# Fitting a minibinder to the charged surface of a methyltransferase

How does a small protein grip a surface that is already comfortable in water? That was the problem posed by this site on bacterial ribosomal RNA small subunit methyltransferase D. Arginines, lysines and glutamates lay among a few nonpolar side chains, and any polar group that a binder covered would need a partner in exchange for its water.

The target had this sequence: MSSVRIISGTLGGRRIKTIKNKNLKPTPEKLREQLFSWIRPELSGARCLDLFAGSGALGFEALSNGASEVVMVEQNPDIYRNLKENRELLGAESAINLLRQSAEDFIRRTNEKKFDFIFFDPPYIKDYVKQLIPKLLTKLAEDNVKIYIETDSHETIQINSEICLINSSSSGKAKGYLYEFIKN

The 71-residue binder began as: HNPSDEEKEEPKAQGFVEGIMEGVKKGASPPYFNTLKREYPDELTDNEARKIASRVEDEVDKEVDKEEAAQ

Modelled complex:
């Protein structure tokens, strides 16, 4: 049985079910632990976006550590329905908002105002970082939003004057970068 | 037999879902539970908002399947 453990917080120790899908790649537990050690002090009451939700590991961990609302975007029908089942099992329907949508469409169509944290963990087979980060910053970024970007490349993500790298870590091939958006 | 609270709420919930889906089909972003609570705080209980959000989720799921099949 495939599952992912919620590491800490109010749901710590709970497991969420995962499905077999060749395009689904959960964030390694060690990298997820490091991300949440960096952001936990600011998560209480936060509004989070999990733009490539996958198994939901990042979004459910954020809820467990004090986020008041998490919006999860997932395009794949089987993965999306698995997210709905896990949300129900955890009793999280009031805090976890699910959208069956592509990340591209979400960025284009949304009228959502402010997120405190954005998790950007796309499939590695396309250059989503290059394609979507500028659009995300234009449409959704407000001053002091923190953006987590995960990639499998060693290449440093190019910093512009609006994004400042706060922390980074790696686990195996996965590289995680935490940025803060600073409006000039 | 007295209808349950859920049975009494069915025509109201369906009306909300139909109106929301009209907008979604024209390109509006679908609302979810917290959006409904913020927009209709005096009109919807938490349970009603949850039910409407769940049905909208299901209808959007169907619409996306239709769009993908047509591509």
């Amino acid at each position: 049985m495939s599952s992912v453990r919620i590491i800490s917080g109010t749901l710590g120790g709970r497991r969420i079910k995962t499905i077999k899908n060749k395009n689904l790649k959960p964030t390694p537990e060690k990298l997820r632990e490091q991300l949440f050690s960096w952001i936990r002090p600011e998560l209480s009451g936060a509004r989070c976006l999990d733009l490539f939700a996958g198994s939901g590991a990042l979004g459910f961990e954020a809820l467990s550590n004090g986020a008041s609302e998490v919006v999860m975007v997932e395009q794949n029908p089987d993965i999306y329905r698995n997210l709905k089942e896990n949300r129900e099992l955890l009793g999280a329907e009031s805090a976890i908002n699910l959208l069956r949508q592509s990340a591209e469409d979400f960025i284009r169509r949304t009228n959502e105002k402010k997120f405190d944290f954005i998790f950007f963990d796309p499939p590695y087979i396309k250059d989503y970082v290059k394609q979507l980060i500028p659009k995300l910053l234009t449409k959704l970024a407000e001053d002091n939003v923190k953006i987590y970007i995960e990639t499998d490349s060693h290449e440093t993500i190019q910093i512009n004057s609006e994004i400042c790298l706060i922390n980074s870590s790696s686990s195996g091939k996965a590289k995680g970068y935490l940025y803060e958006f600073i409006k000039n | 037999h007295n209808p349950s609270d859920e049975e009494k709420e069915e025509p109201k919930a369906q009306g909300f879902v139909e109106g929301i889906m009209e907008g979604v089909k024209k390109g509006a972003s679908p609302p979810y539970f917290n959006t409904l609570k913020r927009e209709y705080p005096d009109e919807l209980t938490d349970n009603e908002a949850r039910k409407i959000a769940s049905r909208v989720e299901d209808e959007v799921d169907k619409e996306v399947d239709k769009e993908e099949a047509a591509q």

All structures, and all gains or losses in binding, were computed rather than measured. Each mutant was made from the best design so far, which I'll call the template.

## Helix 2 and the loop before it

We began in binder helix 2. Taken on its own, F33W was predicted to disfavor binding strongly. Phe33 had rested against the target's Ser94, and with tryptophan the binder could not be placed reliably. The larger ring may not have fitted, but there was no trustworthy structure to check. Phenylalanine stayed.

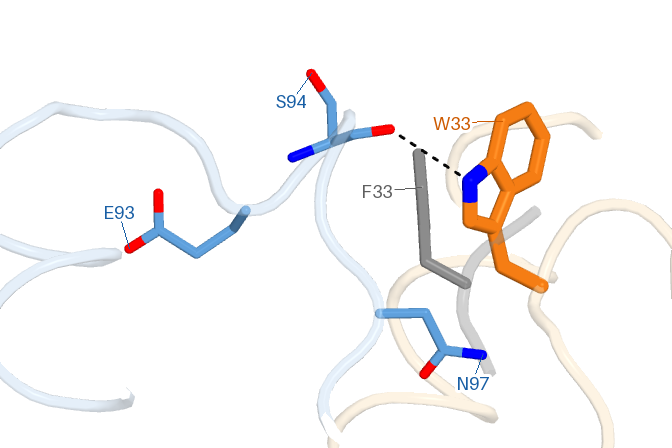
F33W is shown near target Glu93, Ser94 and Asn97, with the old side chain gray, the new one orange and the target's residues blue. Only one of the repeated predictions is pictured each time, with dashes for its possible hydrogen bonds; the description keeps to bonds found in a majority of the models.

With the starting design as the baseline, the neighboring replacement N34H raised predicted affinity greatly. Asn34 had touched and hydrogen-bonded to the target's Glu69. Histidine still lay against Glu69, but also reached Ala95 and made its hydrogen bond to Asn97. A flat ring with polar nitrogens plausibly suited a spot that offered both packing and bonding. Elsewhere, binder Ser29 met target Arg109, and binder Glu57 bonded to the backbone of target Leu98. This mutant became the template.

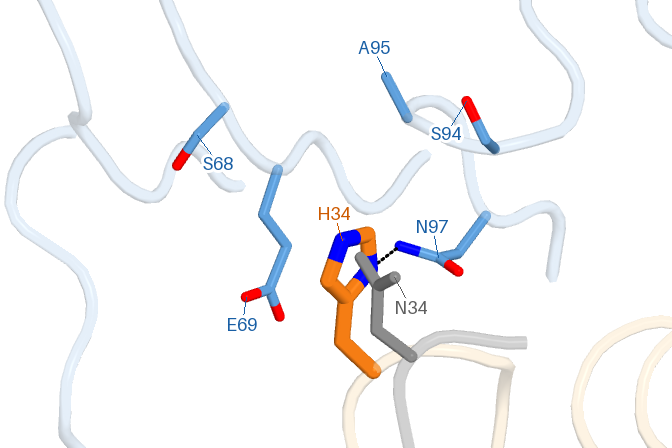
N34H is shown with target Glu69, Ala95 and Asn97.

Next came three loop replacements, P3L, S29L and Y32T. Their expected effect on affinity was severely detrimental. Position 3 had no lasting contact either way. Leu29 spread from the target's Arg109 onto Phe106 and Thr110. Tyr32 had covered target Val71, Asn97 and Leu99, whereas the smaller threonine kept only Asn97 and hydrogen-bonded to Arg47 and Glu69. Binder His34 also lost target Ala95 and Asn97. The blame could not be divided from this mutant alone, and it was dropped.

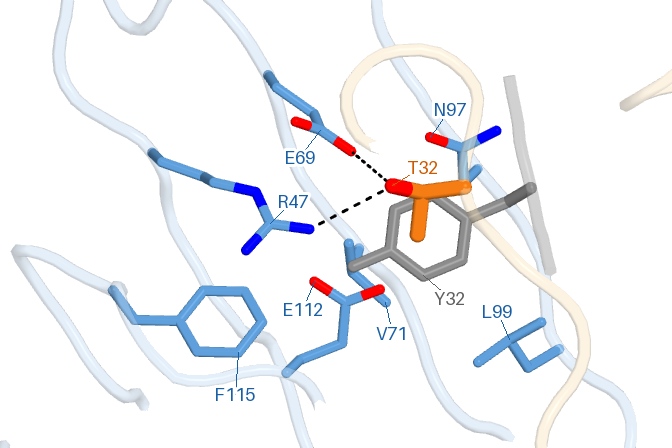
Y32T is shown among target Arg47, Glu69, Val71, Asn97 and Leu99.

All told, the mutant pairing Y32T with A13V, in helix 1, was predicted to bind more weakly. Neither residue at 13 engaged the target. Here Thr32 touched target Val71, Asn97 and Glu112 and hydrogen-bonded to Arg47 and Glu112. However, binder His34 lost its bond to Asn97, and binder Arg38 lost a salt bridge with target Glu69, though it also escaped the like charge of Arg47. The template stood.

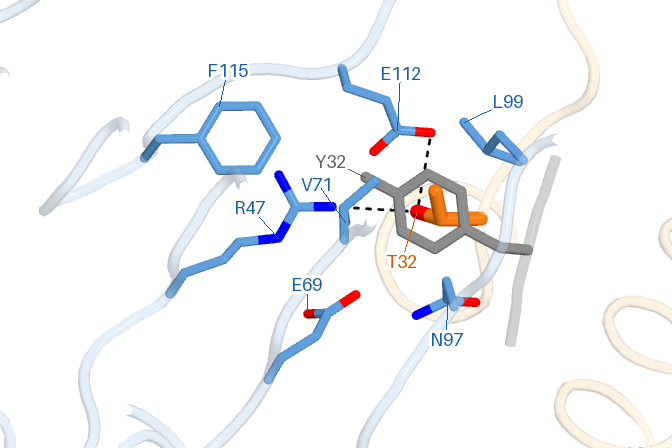
Y32T is shown with target Arg47, Val71, Asn97 and Glu112.

## Across the three helices

By itself, V64I in helix 3 appeared in the calculations to disfavor binding. Both side chains leaned on the target's Arg100. Farther off, binder Tyr32 lost target Leu99 and binder Glu57 lost its bond to Leu98, while His34 gained one to the backbone of target Ser94. Perhaps the extra carbon nudged the whole binder. Valine was retained.

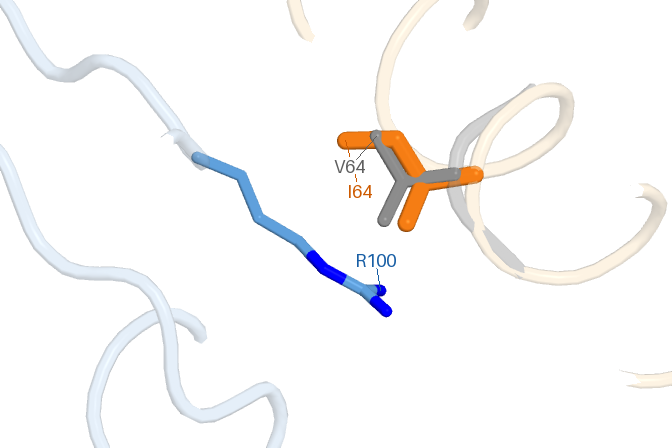
V64I is shown beside target Arg100.

Against the same template, S29L alone lowered predicted affinity sharply and was set aside. The loop serine had touched the target's Arg109, and leucine added Leu99, Phe106 and Thr110. Yet binder Glu57 again lost its bond to the target backbone. I would infer that, on this template, extra nonpolar contact came at the expense of fit elsewhere.

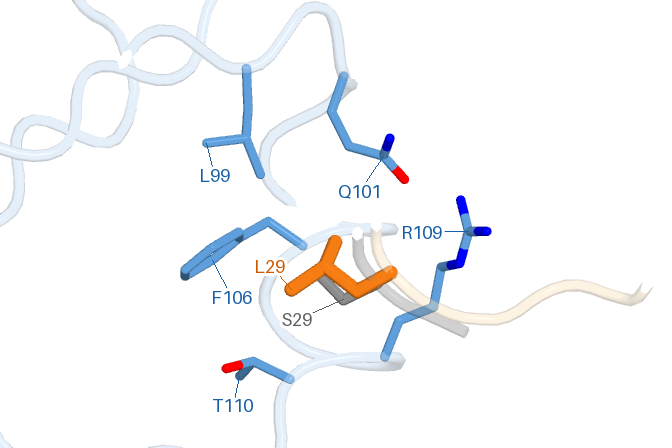
S29L is shown with target Leu99, Phe106, Arg109 and Thr110.

And A13V alone? Its computed effect on affinity was strongly detrimental. This helix 1 position had no stable contact with the target before or after, so the contacts did not explain the result. Valine generally suits helices less well than alanine, which may have mattered to the binder's fold. Alanine stayed.

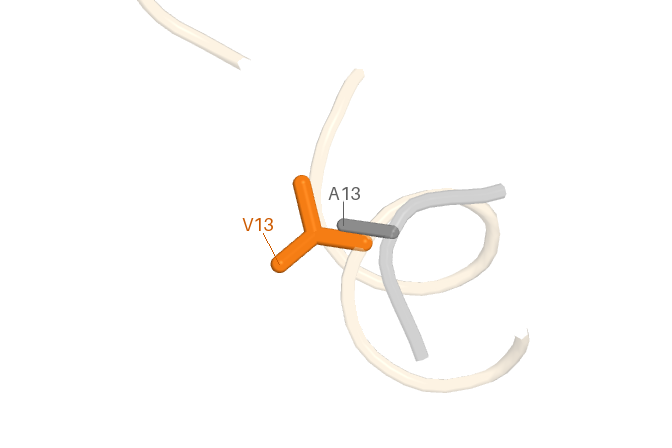
A13V is shown with no target residue near enough to draw.

Back in helix 2, the H34K mutant was predicted to bind far more weakly. Lysine still touched the target's Glu69 and bonded to the backbone of Ser68, but gave up Ala95 and Asn97. Binder Tyr32 traded packing on target Val71 and Leu99 for hydrogen bonds to Arg47 and Glu69, and binder Ser29 left Arg109. A flexible positive charge near a glutamate was apparently no substitute for the ring, and histidine remained.

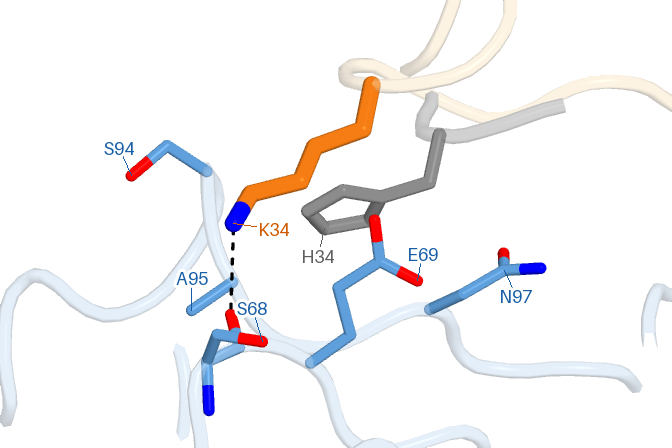
H34K is shown with target Ser68, Glu69, Ala95 and Asn97.

Taken together, F33P in helix 2 and V64P and E68Y in helix 3 were predicted to disfavor binding heavily. In the template, the backbone of Phe33 bonded to target Asn97, while Val64 touched target Arg100 and Glu68 paired with its charge. The mutant yielded no dependable complex and was discarded. Proline lacks an amide hydrogen and can distort helices, and tyrosine removed a charge, so any of the three could have contributed.

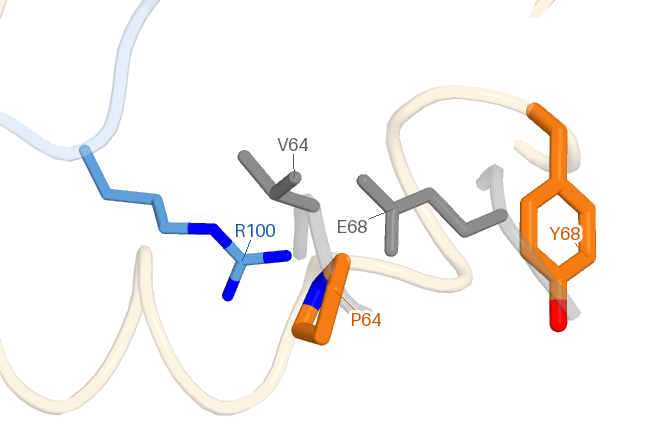
E68Y and V64P are shown near target Arg100, with the mutant laid onto the template's pose.

## The loop and its neighboring helices

With the N34H template still the baseline, Y32T plus E39K lowered modelled affinity. Position 39, in helix 2, found no steady partner with either charge. Thr32 again exchanged the target's Leu99 for bonds to Arg47 and Glu112, and binder Ser29 gained target Gln101 and Thr110. Meanwhile, binder His34 and the Phe33 backbone both lost their hydrogen bonds to target Asn97, which may have outweighed the gains. The template was unchanged.

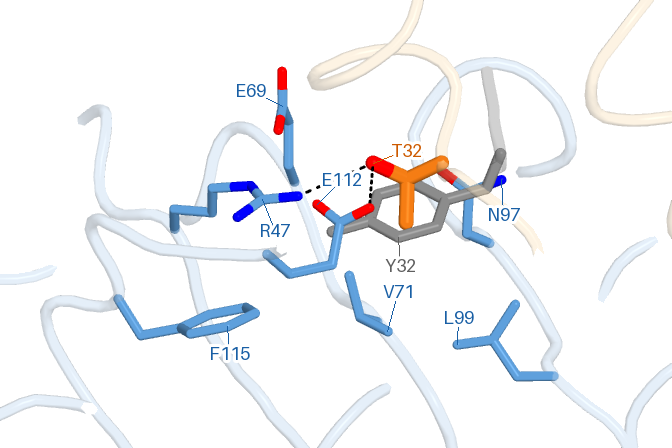
Y32T is shown against target Arg47, Asn97, Leu99 and Glu112.

Then Y32T was paired with S54L in helix 3. The expected effect on affinity was beneficial. Ser54 had made no lasting contact, whereas leucine reached the target's Glu93, a reminder that charged side chains also offer carbon to pack against. Thr32 bonded to target Arg47 and Glu112 while touching Val71 and Asn97. Binder His34 left target Ala95 and Asn97 and met Arg47, and binder Ser29 and Thr35 bonded to target Gln101 and Glu112, respectively. Since other Thr32 mutants had fared poorly, Leu54 was a tempting explanation, but neither replacement was tested alone. Both entered the template.

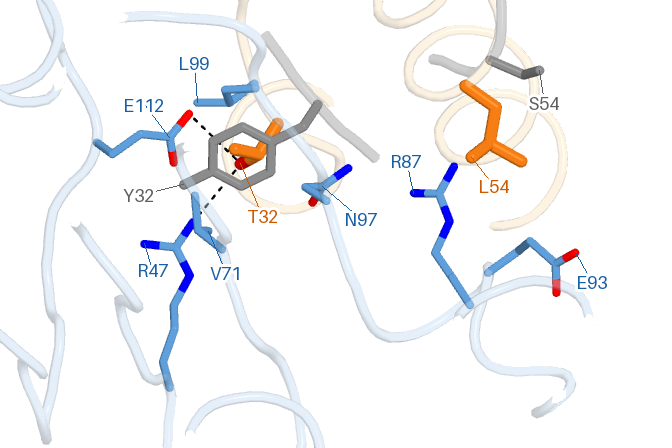
Y32T and S54L are shown with target Arg47, Val71, Glu93, Asn97 and Glu112.

All told, the mutant that added S29L, P30I and R38E was predicted to bind more strongly. In the loop, Leu29 kept the target's Arg109 but gave up serine's contacts with Gln101 and Thr110. Ile30 settled onto target Leu99 and Gln101, which proline had only grazed. In helix 2, Arg38 had merely brushed target Asn111 and Lys113, while glutamate formed a salt bridge with Lys114. The backbones of binder Val24 and Ala28 took over from Gly27 in bonding to Arg109, and Thr32 lost its bonds to target Glu112.

All three replacements were carried forward. Notice that S29L had been costly alone on the earlier template. Its new neighbors may have accommodated it, or simply outweighed it.

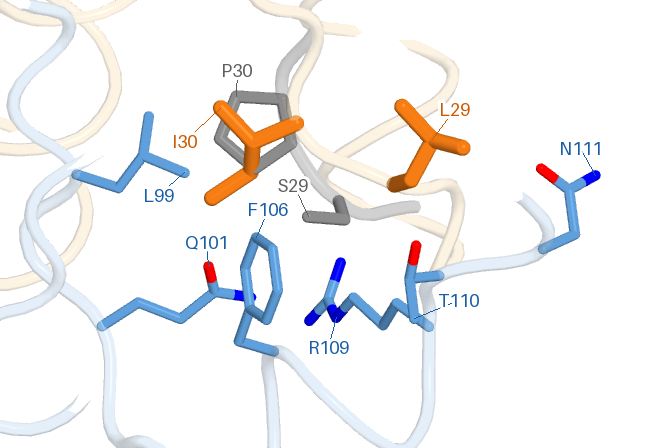
S29L and P30I are shown with target Leu99, Gln101 and Arg109.

## Helix 3 and the contacts along the target's strands

Taken on its own, D61L in helix 3 was predicted to disfavor binding strongly. Asp61 had touched the target's Tyr80 and formed a salt bridge with Arg100. Leucine lay against Tyr80, Arg81 and Lys84 but could answer none of the positive charge there, a likely reason for the loss. The binder's backbone bonds to target Arg109 also rearranged. Aspartate stayed.

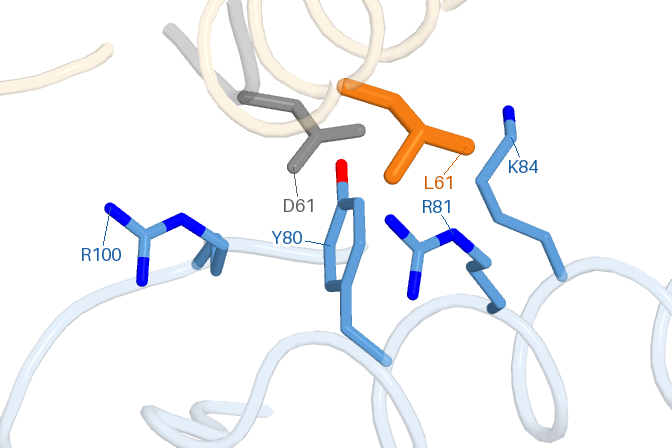
D61L is shown among target Tyr80, Arg81, Lys84 and Arg100.

Relative to the template, F33L with V60I lowered predicted affinity, and neither was kept. Leu33 preserved the backbone bond from helix 2 to the target's Asn97, and position 60 in helix 3 still only skimmed target Arg100. The contacts offered no explanation.

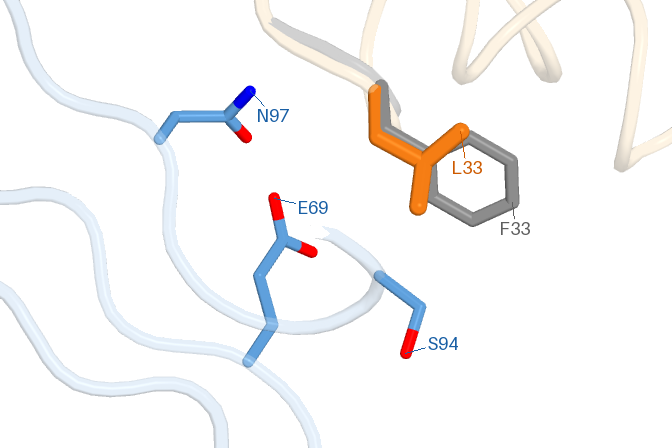
F33L is shown near target Glu69, Ser94 and Asn97.

For T32S, H34N and L54S together, the computed effect on affinity was severely detrimental. In the template, Thr32 had engaged target Arg47, Val71 and Asn97, His34 had leaned on Arg47, and Leu54 had covered target Glu93. With all three made smaller, no convincing bound arrangement emerged. Lost packing was a reasonable guess, though no single position could be blamed. The template held.

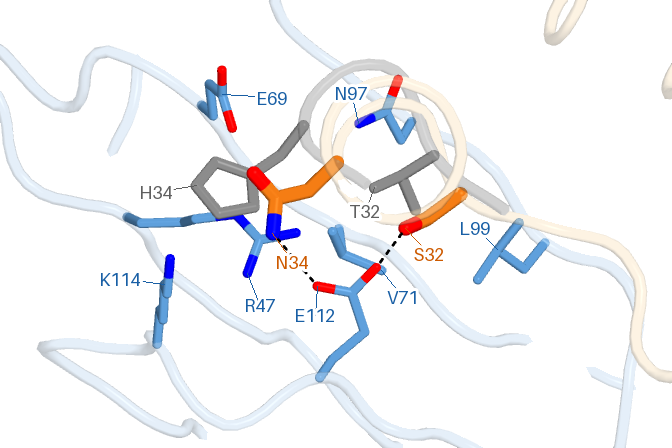
T32S and H34N are shown with target Arg47, Glu69, Val71 and Asn97.

On balance, the loop mutant T32E was expected to bind more weakly. Glutamate kept the packing on target Val71 and Asn97 and turned the hydrogen bond with Arg47 into a salt bridge. But it also brought negative charge close to the target's Glu69 and Glu112, and that repulsion probably exceeded the attraction. Threonine remained.

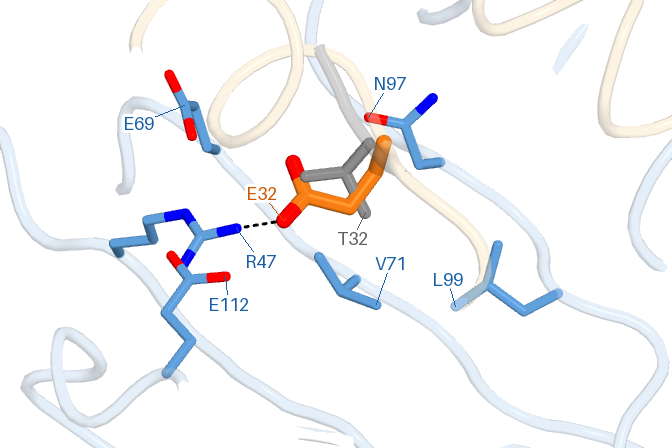
T32E is shown with target Arg47, Glu69 and Glu112.

By itself, E68V near the end of helix 3 was predicted to disfavor binding greatly. Glu68 had formed a salt bridge with the target's Arg100, while valine found no lasting partner, and binder Leu29 slipped off target Arg109. As at position 61, the charge pairing seemed to matter, and the acid was kept.

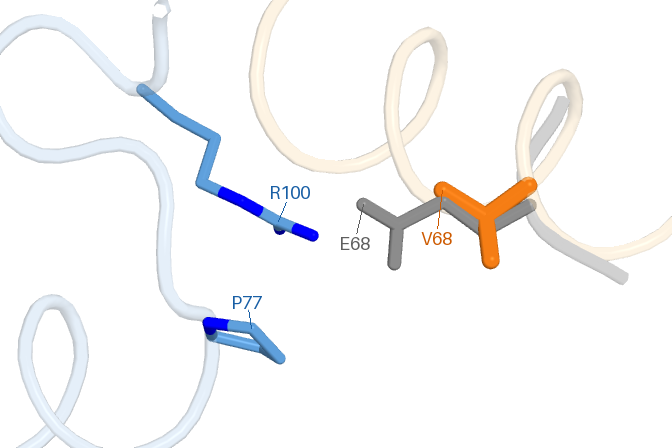
E68V is shown near target Pro77 and Arg100.

## The whole interface

The best design carried S29L, P30I, Y32T, N34H, R38E and S54L. It was predicted to bind far better than the starting design, and its interface was modelled with confidence.

Its sequence was: HNPSDEEKEEPKAQGFVEGIMEGVKKGALIPTFHTLKEEYPDELTDNEARKIALRVEDEVDKEVDKEEAAQ

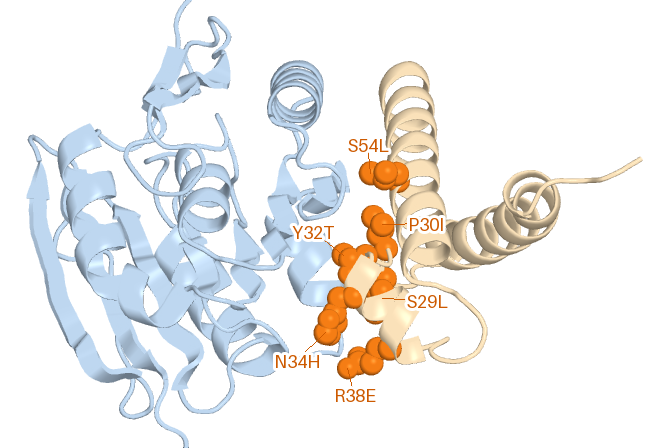
The final complex is shown with the target pale blue, the binder pale orange and the side chains that differ from the start as orange spheres.

So what did this target want? The predictions favored an acidic face on binder helix 3, with Glu57 meeting target Arg87, Asp58 meeting Lys84, and Asp61, Asp65 and Glu68 gathered around Arg100. The evidence was most direct at 61 and 68. Beside those acids, valine was preferred to isoleucine at 64.

Along the target's strands, they favored histidine over asparagine or lysine at binder position 34, and phenylalanine at 33, whose backbone bonded to target Asn97. A small, neutral threonine at 32 was favored in company with a nonpolar leucine at 54. Likewise, nonpolar residues at 29 and 30, over target Arg109 and Leu99, were favored as a set with an acid at 38 facing target Lys114.

The predictions argued against trading the acids at 61 or 68 for hydrocarbon, placing a negative charge at 32 near the target's glutamates, enlarging 33 to tryptophan, or putting valine at 13. Less directly, they warned against prolines in the contacting helices and against shrinking 32, 34 and 54 together. Added packing alone was no assurance of better predicted binding, because its value seemed to depend on the surrounding residues and on the polar contacts it displaced.